Designing an antibody Fv against a bacterial DUF3224 protein

The target, a bacterial DUF3224 domain-containing protein, offers a site made mostly of β-strands, where long, charged arginine and glutamate side chains lie among threonines and glycines. A binder has to compensate the charges it removes from water while also fitting the lower surface between them.

Target sequence: MEASKGTWGGEHIGLEVTEAGGRVEYDCAHGTIDQTIRTDAGGGFRLRGTHVRERGGPVRKGEPEERHPAVYEGRIEGDTMTLTVRESDTGQPVGTFALTFGRQPRVMKCR

Starting Fv: VH: DVQLQESGPSLVKPSQTLSLTCSVTGDSIPNPDWSWIRKFPGNRLEYMGYVNFSGSAFYNPSLKSRISITRDTSKNQYYLDLNSVTTEDTATYYCANGFLGYWGQGTLVTVSA VL: DIVLTQSPATLSVTPGNSVSLSCRASQSVGKYLHWYQQKSHESPRLLIKAASTRVSGIPSRFSGSGSGTDFTLSINSVETEDFGMYFCQQDLGINFTFGGGTKLEIK

The predicted pose of the binder on its target:
């Protein structure tokens, strides 16, 4: 089963689901889900993507974005999603989020 | 360093619940995911499931109706419950940190009348 | 389910020689394939993660390569402590699977 395409919103997170995956926005980061969001029979999913920590302040010449491979795990039940995100190279948790299909994201970018 | 130790019964009767505990000690735990794996006679490995850092569990579909993986973070303990066992569940059971490759010593559980 | 087929089932080698172990996936797993060693009466030990990234503390004679469906673990100049079972494992989605293993034994 595929996740509903469009905007899913929550506290400190927005997810735009597309046919090929998704784009994720956080207060101080962004990321991608690089696989179509398909669930198993229980609504669960585990998908690969990226997580990019955003820097506040002036951009310094030659400094790359802090980009990490990421794992996106979750469960969809009806119009609600629980999403857990971590960087797969460092093991660092990004967070656990609750999202609702069609809800406006509540994101305040750090810049 | 992180050390993992499985504990629980070595013999369980058919139809009972197999319950195992993974006790974790060490200075830091860099990967939050904690897994259960079993090795059958004949060297076949099966990934049973894991609990992630938020406490959500994800299971092998072949076991989903019978398995529960839970945790008690105040004790650094992770639990496996496998319901309605048969002799086909006889195996060596391991807990592991799924990302960094820390494995317990394994515990042989025999299911026999 | 993604089936991982390891070959050969048994590989006999004289210490000092080099070997390659194969793992083939029934569908693409990208680079999300990992290699483990298990010696007799020991727990599995992670050697290579993500097809080619050697885990800290693993000797440089171990290397991994491949992506998609075809993966190789190479051991250059096999040492006596290397004998045992080797397993590949994929974690692309929720349903992780292991290969059937390759037994590396002394010739």
């Amino acid at each position: 089963m595929e996740a509903s395409k469009g905007t899913w919103g929550g506290e400190h997170i927005g997810l735009e689901v597309t046919e090929a995956g998704g784009r994720v926005e956080y207060d101080c980061a962004h990321g991608t889900i690089d696989q179509t969001i398909r669930t198993d029979a229980g609504g669960g999913f585990r998908l690969r993507g990226t997580h990019v920590r955003e820097r506040g302040g002036p951009v310094r010449k030659g400094e790359p974005e802090e980009r990490h491979p990421a794992v996106y795990e979750g469960r969809i039940e009806g119009d609600t999603m629980t999403l857990t995100v971590r960087e797969s190279d460092t093991g660092q948790p990004v967070g656990t989020f609750a999202l609702t299909f069609g809800r406006q994201p509540r994101v305040m970018k750090c810049r | 360093d992180v050390q993992l130790q499985e504990s629980g019964p070595s013999l369980v009767k058919p139809s009972q619940t197999l319950s195992l505990t993974c006790s974790v000690t060490g200075d830091s735990i860099p990967n939050p995911d904690w897994s259960w794996i079993r090795k059958f006679p004949g060297n076949r490995l099966e990934y049973m499931g894991y609990v992630n850092f938020s406490g959500s569990a994800f299971y092998n579909p072949s076991l989903k109706s019978r398995i529960s993986i839970t945790r008690d973070t105040s004790k650094n303990q992770y639990y496996l419950d496998l319901n309605s066992v048969t002799t086909e569940d006889t195996a060596t059971y391991y807990c592991a940190n799924g990302f960094l490759g820390y494995w317990g010593q394994g515990t042989l559980v025999t299911v026999s009348a | 389910d993604i089936v991982l087929t390891q070959s050969p089932a048994t590989l006999s080698v004289t210490p000092g020689n080099s070997v390659s172990l194969s793992c083939r996936a029934s569908q693409s797993v990208g680079k999300y394939l990992h290699w483990y060693q298990q010696k007799s009466h020991e727990s599995p030990r992670l050697l290579i993660k993500a097809a080619s990234t050697r885990v800290s503390g693993i000797p440089s004679r171990f290397s991994g390569s491949g992506s998609g469906t075809d993966f190789t673990l190479s051991i250059n100049s096999v040492e006596t402590e290397d004998f045992g079972m080797y397993f590949c494992q994929q974690d692309l989605g929720i349903n992780f699977t292991f290969g059937g293993g390759t037994k590396l034994e002394i010739k």

All structures and outcomes here are computed rather than measured, so every effect on binding is a prediction. Numbering runs sequentially along each chain. Each mutant is made from the current lead, the best design so far, and its substitutions carry forward only if it improves on that lead.

The heavy-chain A57T mutant is expected to bind about as well as the starting Fv, which remains the current lead. This CDR-H2 residue makes a backbone hydrogen bond with target Arg75 as either alanine or threonine, which may be why the side chain matters little.

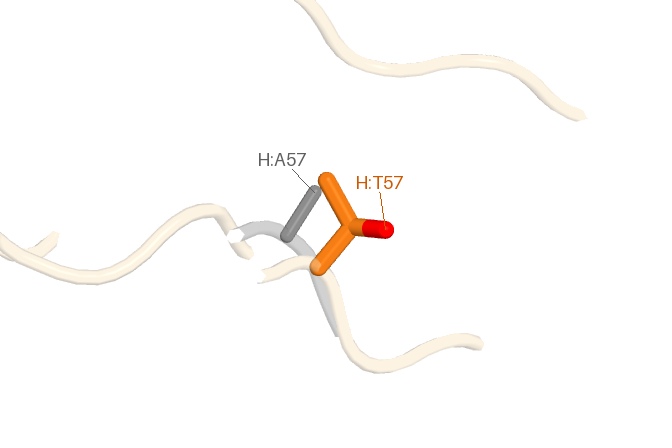
Heavy-chain A57T, with the old side chain gray and the new one orange; target residues, blue in other close-ups, are too distant to be drawn. Only one of the repeated predictions is pictured each time, with dashes for its possible hydrogen bonds; the discussion ignores those that don't recur across predictions.

Heavy-chain Y50R+N52W binds far worse, by prediction. In the lead's CDR-H2, Tyr50 lies against target Arg46 and Glu73, and both Tyr50 and Asn52 hydrogen-bond to that glutamate. The mutant cannot be placed reliably, so its contacts are unknown. Repulsion from target Arg46 and crowding by the tryptophan are both plausible.

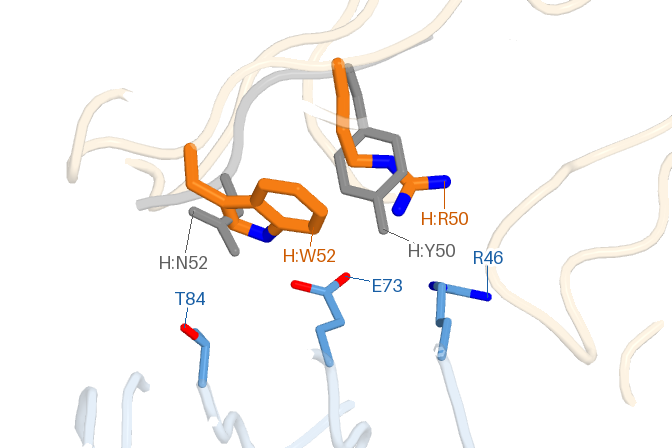
Heavy-chain Y50R+N52W laid onto the lead's pose, with target Arg46, Glu73 and Thr84.

If heavy-chain S56L is made, the current lead is predicted to be outperformed by a wide margin. Serine at this CDR-H2 position has no lasting contact, whereas leucine rests on target Gly74 and Thr82. Glycine leaves the strand surface exposed, and leucine probably covers it along with the nearby threonine. A like-charge approach between heavy-chain Lys64 and target Arg75 also disappears, but it did so in A57T without benefit. S56L is carried forward.

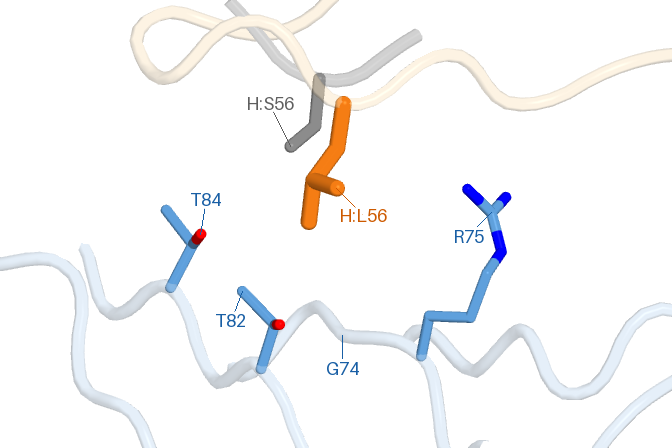
Heavy-chain S56L with target Gly74, Arg75, Thr82 and Thr84.

The heavy-chain D33L mutant is expected to bind less tightly than the current lead. Asp33, in CDR-H1, forms a salt bridge with target Arg86 but also sits near the like charge of target Glu73. Leucine only grazes them. Losing the ion pair apparently costs more than relieving the repulsion returns.

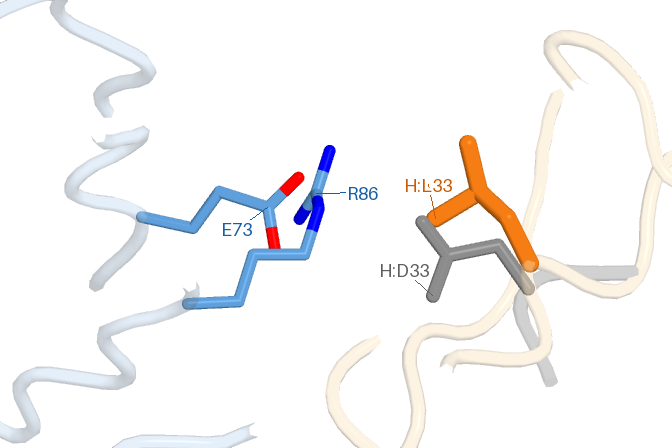
Heavy-chain D33L with target Glu73 and Arg86.

Heavy-chain F53W+A57T binds better in the models and becomes the current lead. Phe53 in CDR-H2 covers target Thr84, Arg86 and Pro93, and the larger indole extends that cover to Gly95. Nearby, heavy-chain Asn52 gains a hydrogen bond to target Thr84, while heavy-chain Ser54 moves its own from Thr84 to Thr96. Thr57 keeps the backbone bond to target Arg75. Since A57T alone was neutral in an earlier background, tryptophan is the likelier cause, though it is not tested alone.

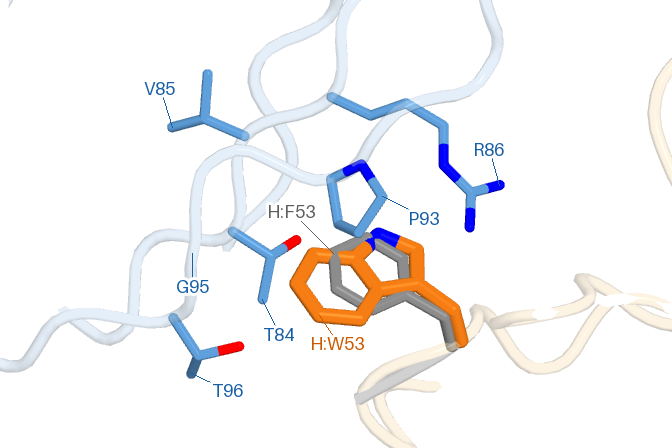
Heavy-chain F53W with target Thr84, Val85, Arg86, Pro93, Gly95 and Thr96.

If light-chain D91E+L92I goes ahead, the current lead is predicted to be roughly matched. In CDR-L3, glutamate preserves the salt bridges from position 91 to target Arg46 and Arg48, leaning on Arg46 but giving up the backbone hydrogen bond to Arg48. Its neighbor at 92 stays at the margin of the interface. The negative charge seems to matter more than the length of its side chain.

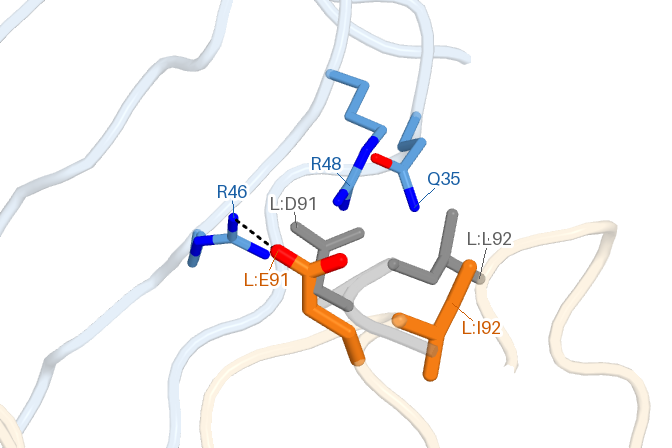
Light-chain D91E+L92I with target Gln35, Arg46 and Arg48.

The heavy-chain N52Y mutant is expected to bind far less tightly than the current lead. Asn52 hydrogen-bonds to target Glu73 and Thr84, and with tyrosine there the complex has no dependable arrangement. Together with the earlier mutant containing N52W, this suggests that an aromatic ring does not fit where the compact amide does.

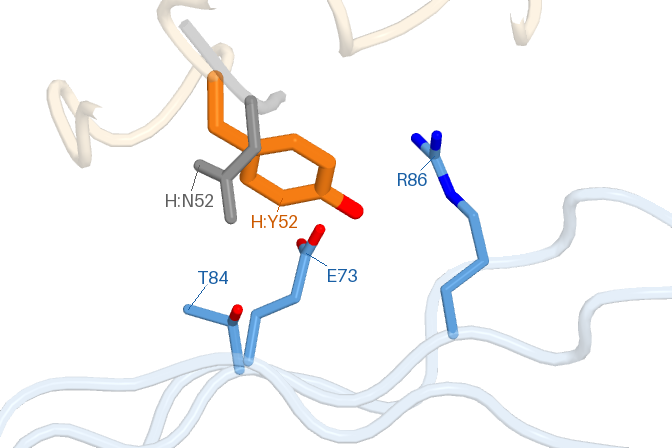
Heavy-chain N52Y laid onto the lead's pose, with target Glu73, Thr84 and Arg86.

Light-chain Y32A binds worse, as computed. The CDR-L1 tyrosine lies against target Arg48, which alanine scarcely reaches. An aromatic face is a good partner for arginine's flat, positive group, and removing it probably leaves that side chain less supported.

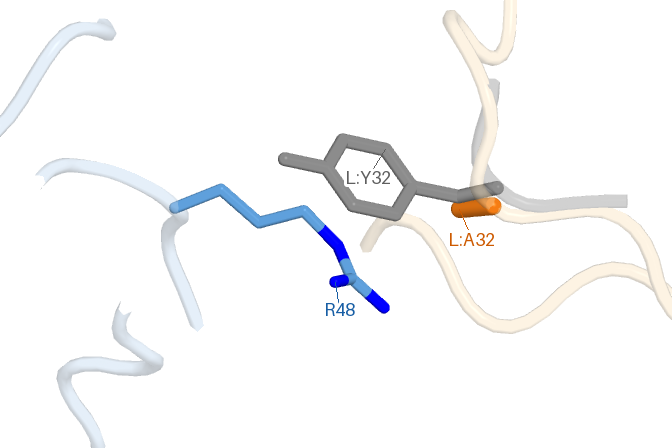
Light-chain Y32A with target Arg48.

If heavy-chain F58G is made, the current lead is predicted to be much the better binder. Phe58 in CDR-H2 presses against target Glu73, while glycine holds no contact. The Fv shifts on the target, heavy-chain Tyr50 loses its hydrogen bond to Glu73, and heavy-chain Asn31 parts from target Arg86 and Pro93. The ring may therefore help set the orientation of the whole binder.

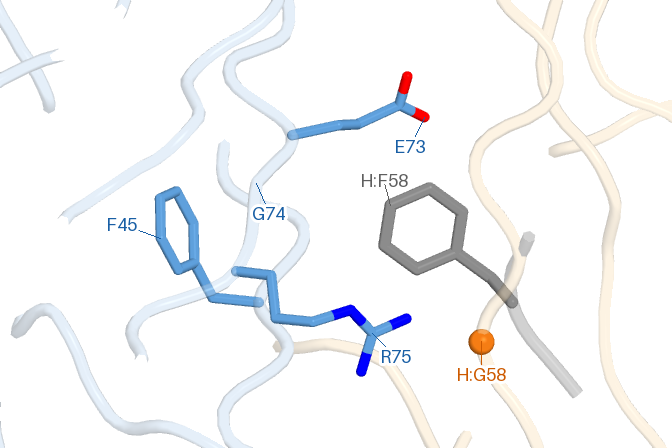
Heavy-chain F58G with target Phe45, Glu73, Gly74 and Arg75.

The light-chain L92I mutant is expected to bind about as well as the current lead. Either isomer only brushes target Gln35, Arg46 and Arg48, so moving the branch point presumably has little to improve or disturb.

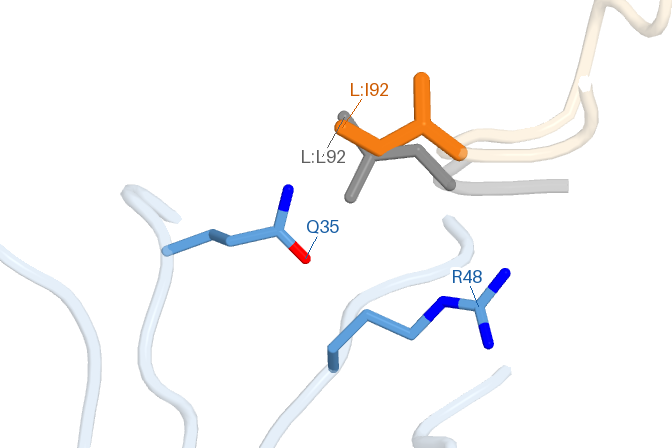
Light-chain L92I with target Gln35 and Arg48.

Heavy-chain F99G binds worse, by prediction. In the current lead this CDR-H3 phenylalanine merely skims target Ser88, so losing that contact hardly explains the result. Heavy-chain Asn31 also loses its hold on target Arg86 and Pro93, which hints that the ring supports neighboring loops or that glycine loosens them.

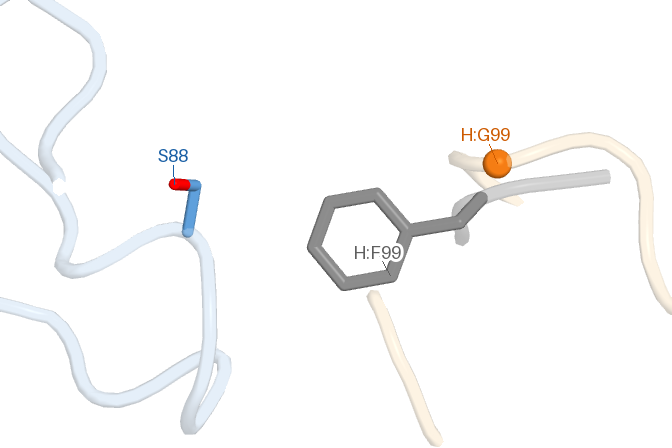
Heavy-chain F99G with target Ser88.

If heavy-chain L56T+T57Y goes ahead, the current lead is expected to remain the better binder by far. Leu56 spans target Gly74, Thr82 and Thr84, and the shorter threonine keeps none of these contacts. Tyr57 retains the backbone bond to target Arg75, but heavy-chain Asn52 loses its bond to target Thr84. The missing leucine is a likely cause, although the tyrosine may contribute.

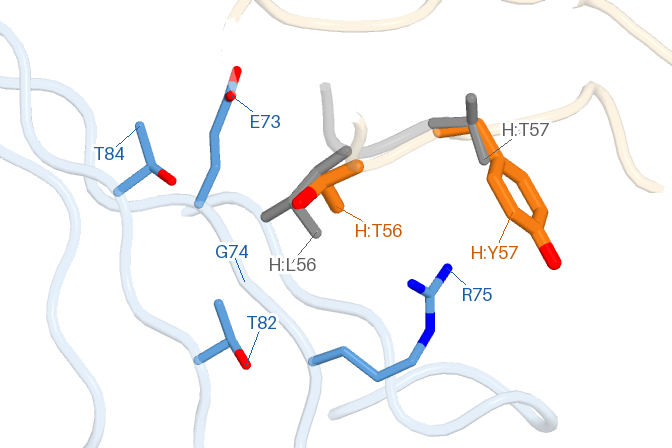
Heavy-chain L56T+T57Y with target Glu73, Gly74, Arg75, Thr82 and Thr84.

The light-chain G93Y mutant is predicted to bind much less tightly than the current lead. Gly93 in CDR-L3 makes a backbone hydrogen bond with target Arg46; tyrosine loses it and only glances off target Gln35. Heavy-chain Leu56 also slips from target Thr82 and Thr84. Glycine probably allows a backbone shape or close approach that a large residue cannot.

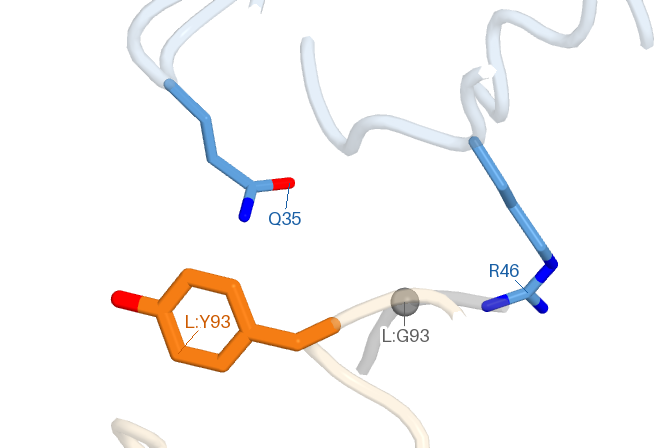
Light-chain G93Y with target Gln35 and Arg46.

Heavy-chain S54A binds better in the models and is carried forward. Alanine keeps this CDR-H2 position in contact with target Thr84 but gives up the hydrogen bond to Thr96, while heavy-chain Phe58 gains contact with target Gly74. The serine hydroxyl, which has already switched partners, may not have repaid the cost of leaving water.

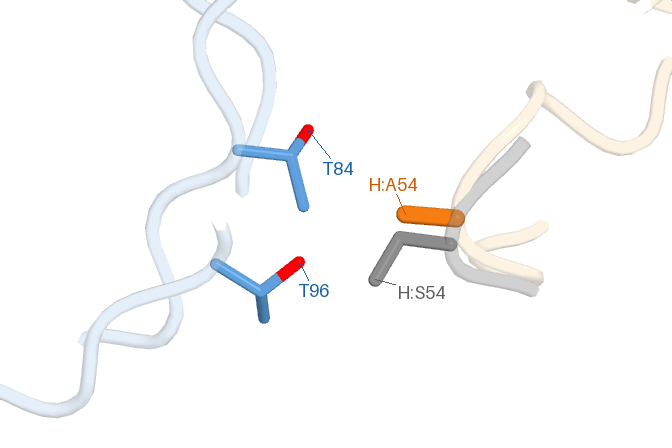
Heavy-chain S54A with target Thr84 and Thr96.

If light-chain I94F is made, the current lead is predicted to be about equaled. Ile94 in CDR-L3 sits against target Gly44, Phe45 and Arg46, and phenylalanine also reaches Asp40. Touching a charged loop residue with a nonpolar ring seems to add little.

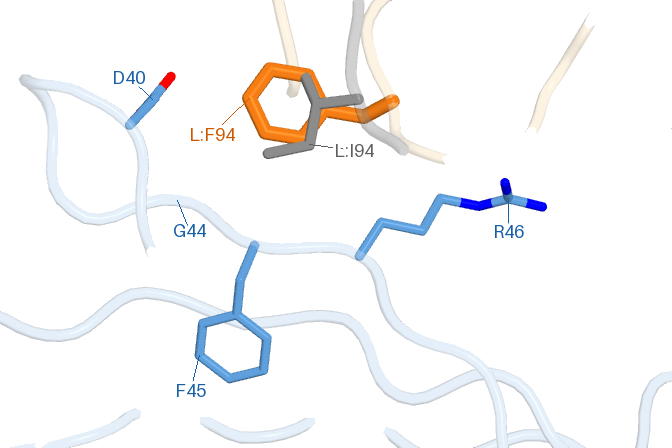
Light-chain I94F with target Asp40, Gly44, Phe45 and Arg46.

The light-chain L92E mutant is expected to bind about as tightly as the current lead. Where leucine makes only marginal contact, glutamate adds a hydrogen bond to target Gln35 and a backbone bond to target Arg48. At this edge, such bonds may simply replace those made with water.

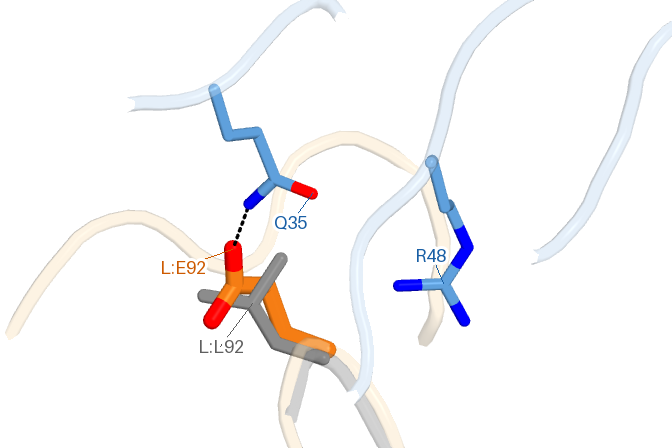
Light-chain L92E with target Gln35 and Arg48.

Heavy-chain L56H binds far worse, as computed. Histidine loses leucine's contact with target Gly74 and only grazes Thr82 and Thr84, and heavy-chain Phe58 leaves Gly74 too. Taken with serine and threonine here, the flat, polar imidazole suggests that this patch needs both reach and nonpolar character.

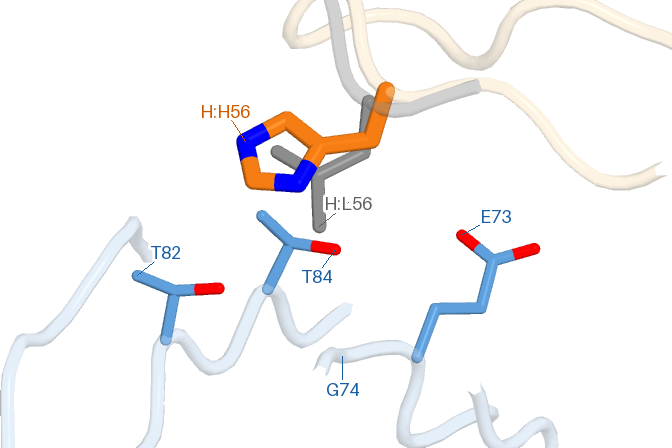
Heavy-chain L56H with target Glu73, Gly74, Thr82 and Thr84.

The best design overall carries heavy-chain F53W+S54A+L56 in place of Ser56, together with A57T, all in CDR-H2. It is predicted to bind far better than the starting Fv, and its interface is modeled with confidence.

Final Fv: VH: DVQLQESGPSLVKPSQTLSLTCSVTGDSIPNPDWSWIRKFPGNRLEYMGYVNWAGLTFYNPSLKSRISITRDTSKNQYYLDLNSVTTEDTATYYCANGFLGYWGQGTLVTVSA VL: DIVLTQSPATLSVTPGNSVSLSCRASQSVGKYLHWYQQKSHESPRLLIKAASTRVSGIPSRFSGSGSGTDFTLSINSVETEDFGMYFCQQDLGINFTFGGGTKLEIK

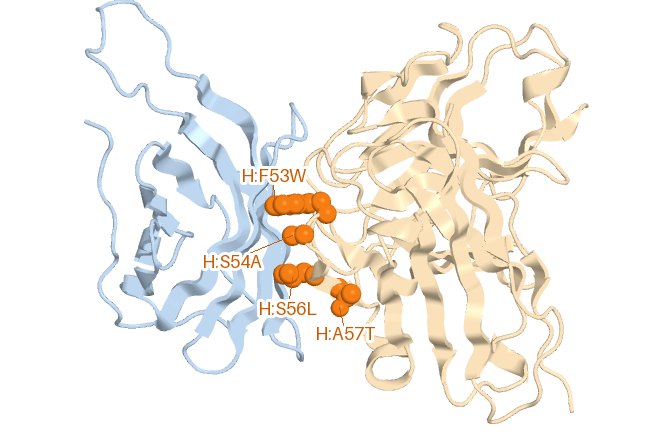
The final complex, with the target pale blue, the binder pale orange and the side chains that differ from the start as orange spheres.

The predictions favor nonpolar cover for the target's glycine- and threonine-rich strands: on the heavy chain, leucine at 56 above all, alanine at 54 and probably tryptophan at 53. Position 57 bonds through its backbone and accepts alanine or threonine. Around target Glu73 they favor heavy-chain Tyr50, a compact Asn52 and the ring of Phe58, with heavy-chain Asp33 paired to target Arg86. Target Arg46 and Arg48 are best served on the light chain by an acid at 91, glycine at 93, an aromatic ring at 32 and nonpolar residues at 94 and 96, while 92 is tolerant.

The predictions disfavor bulk at heavy-chain 52 or light-chain 93, polar residues at heavy-chain 56, and removing the charge at heavy-chain 33 or the rings at heavy-chain 58 and 99 or light-chain 32. Extra contacts at the light-chain edge bring no predicted gain.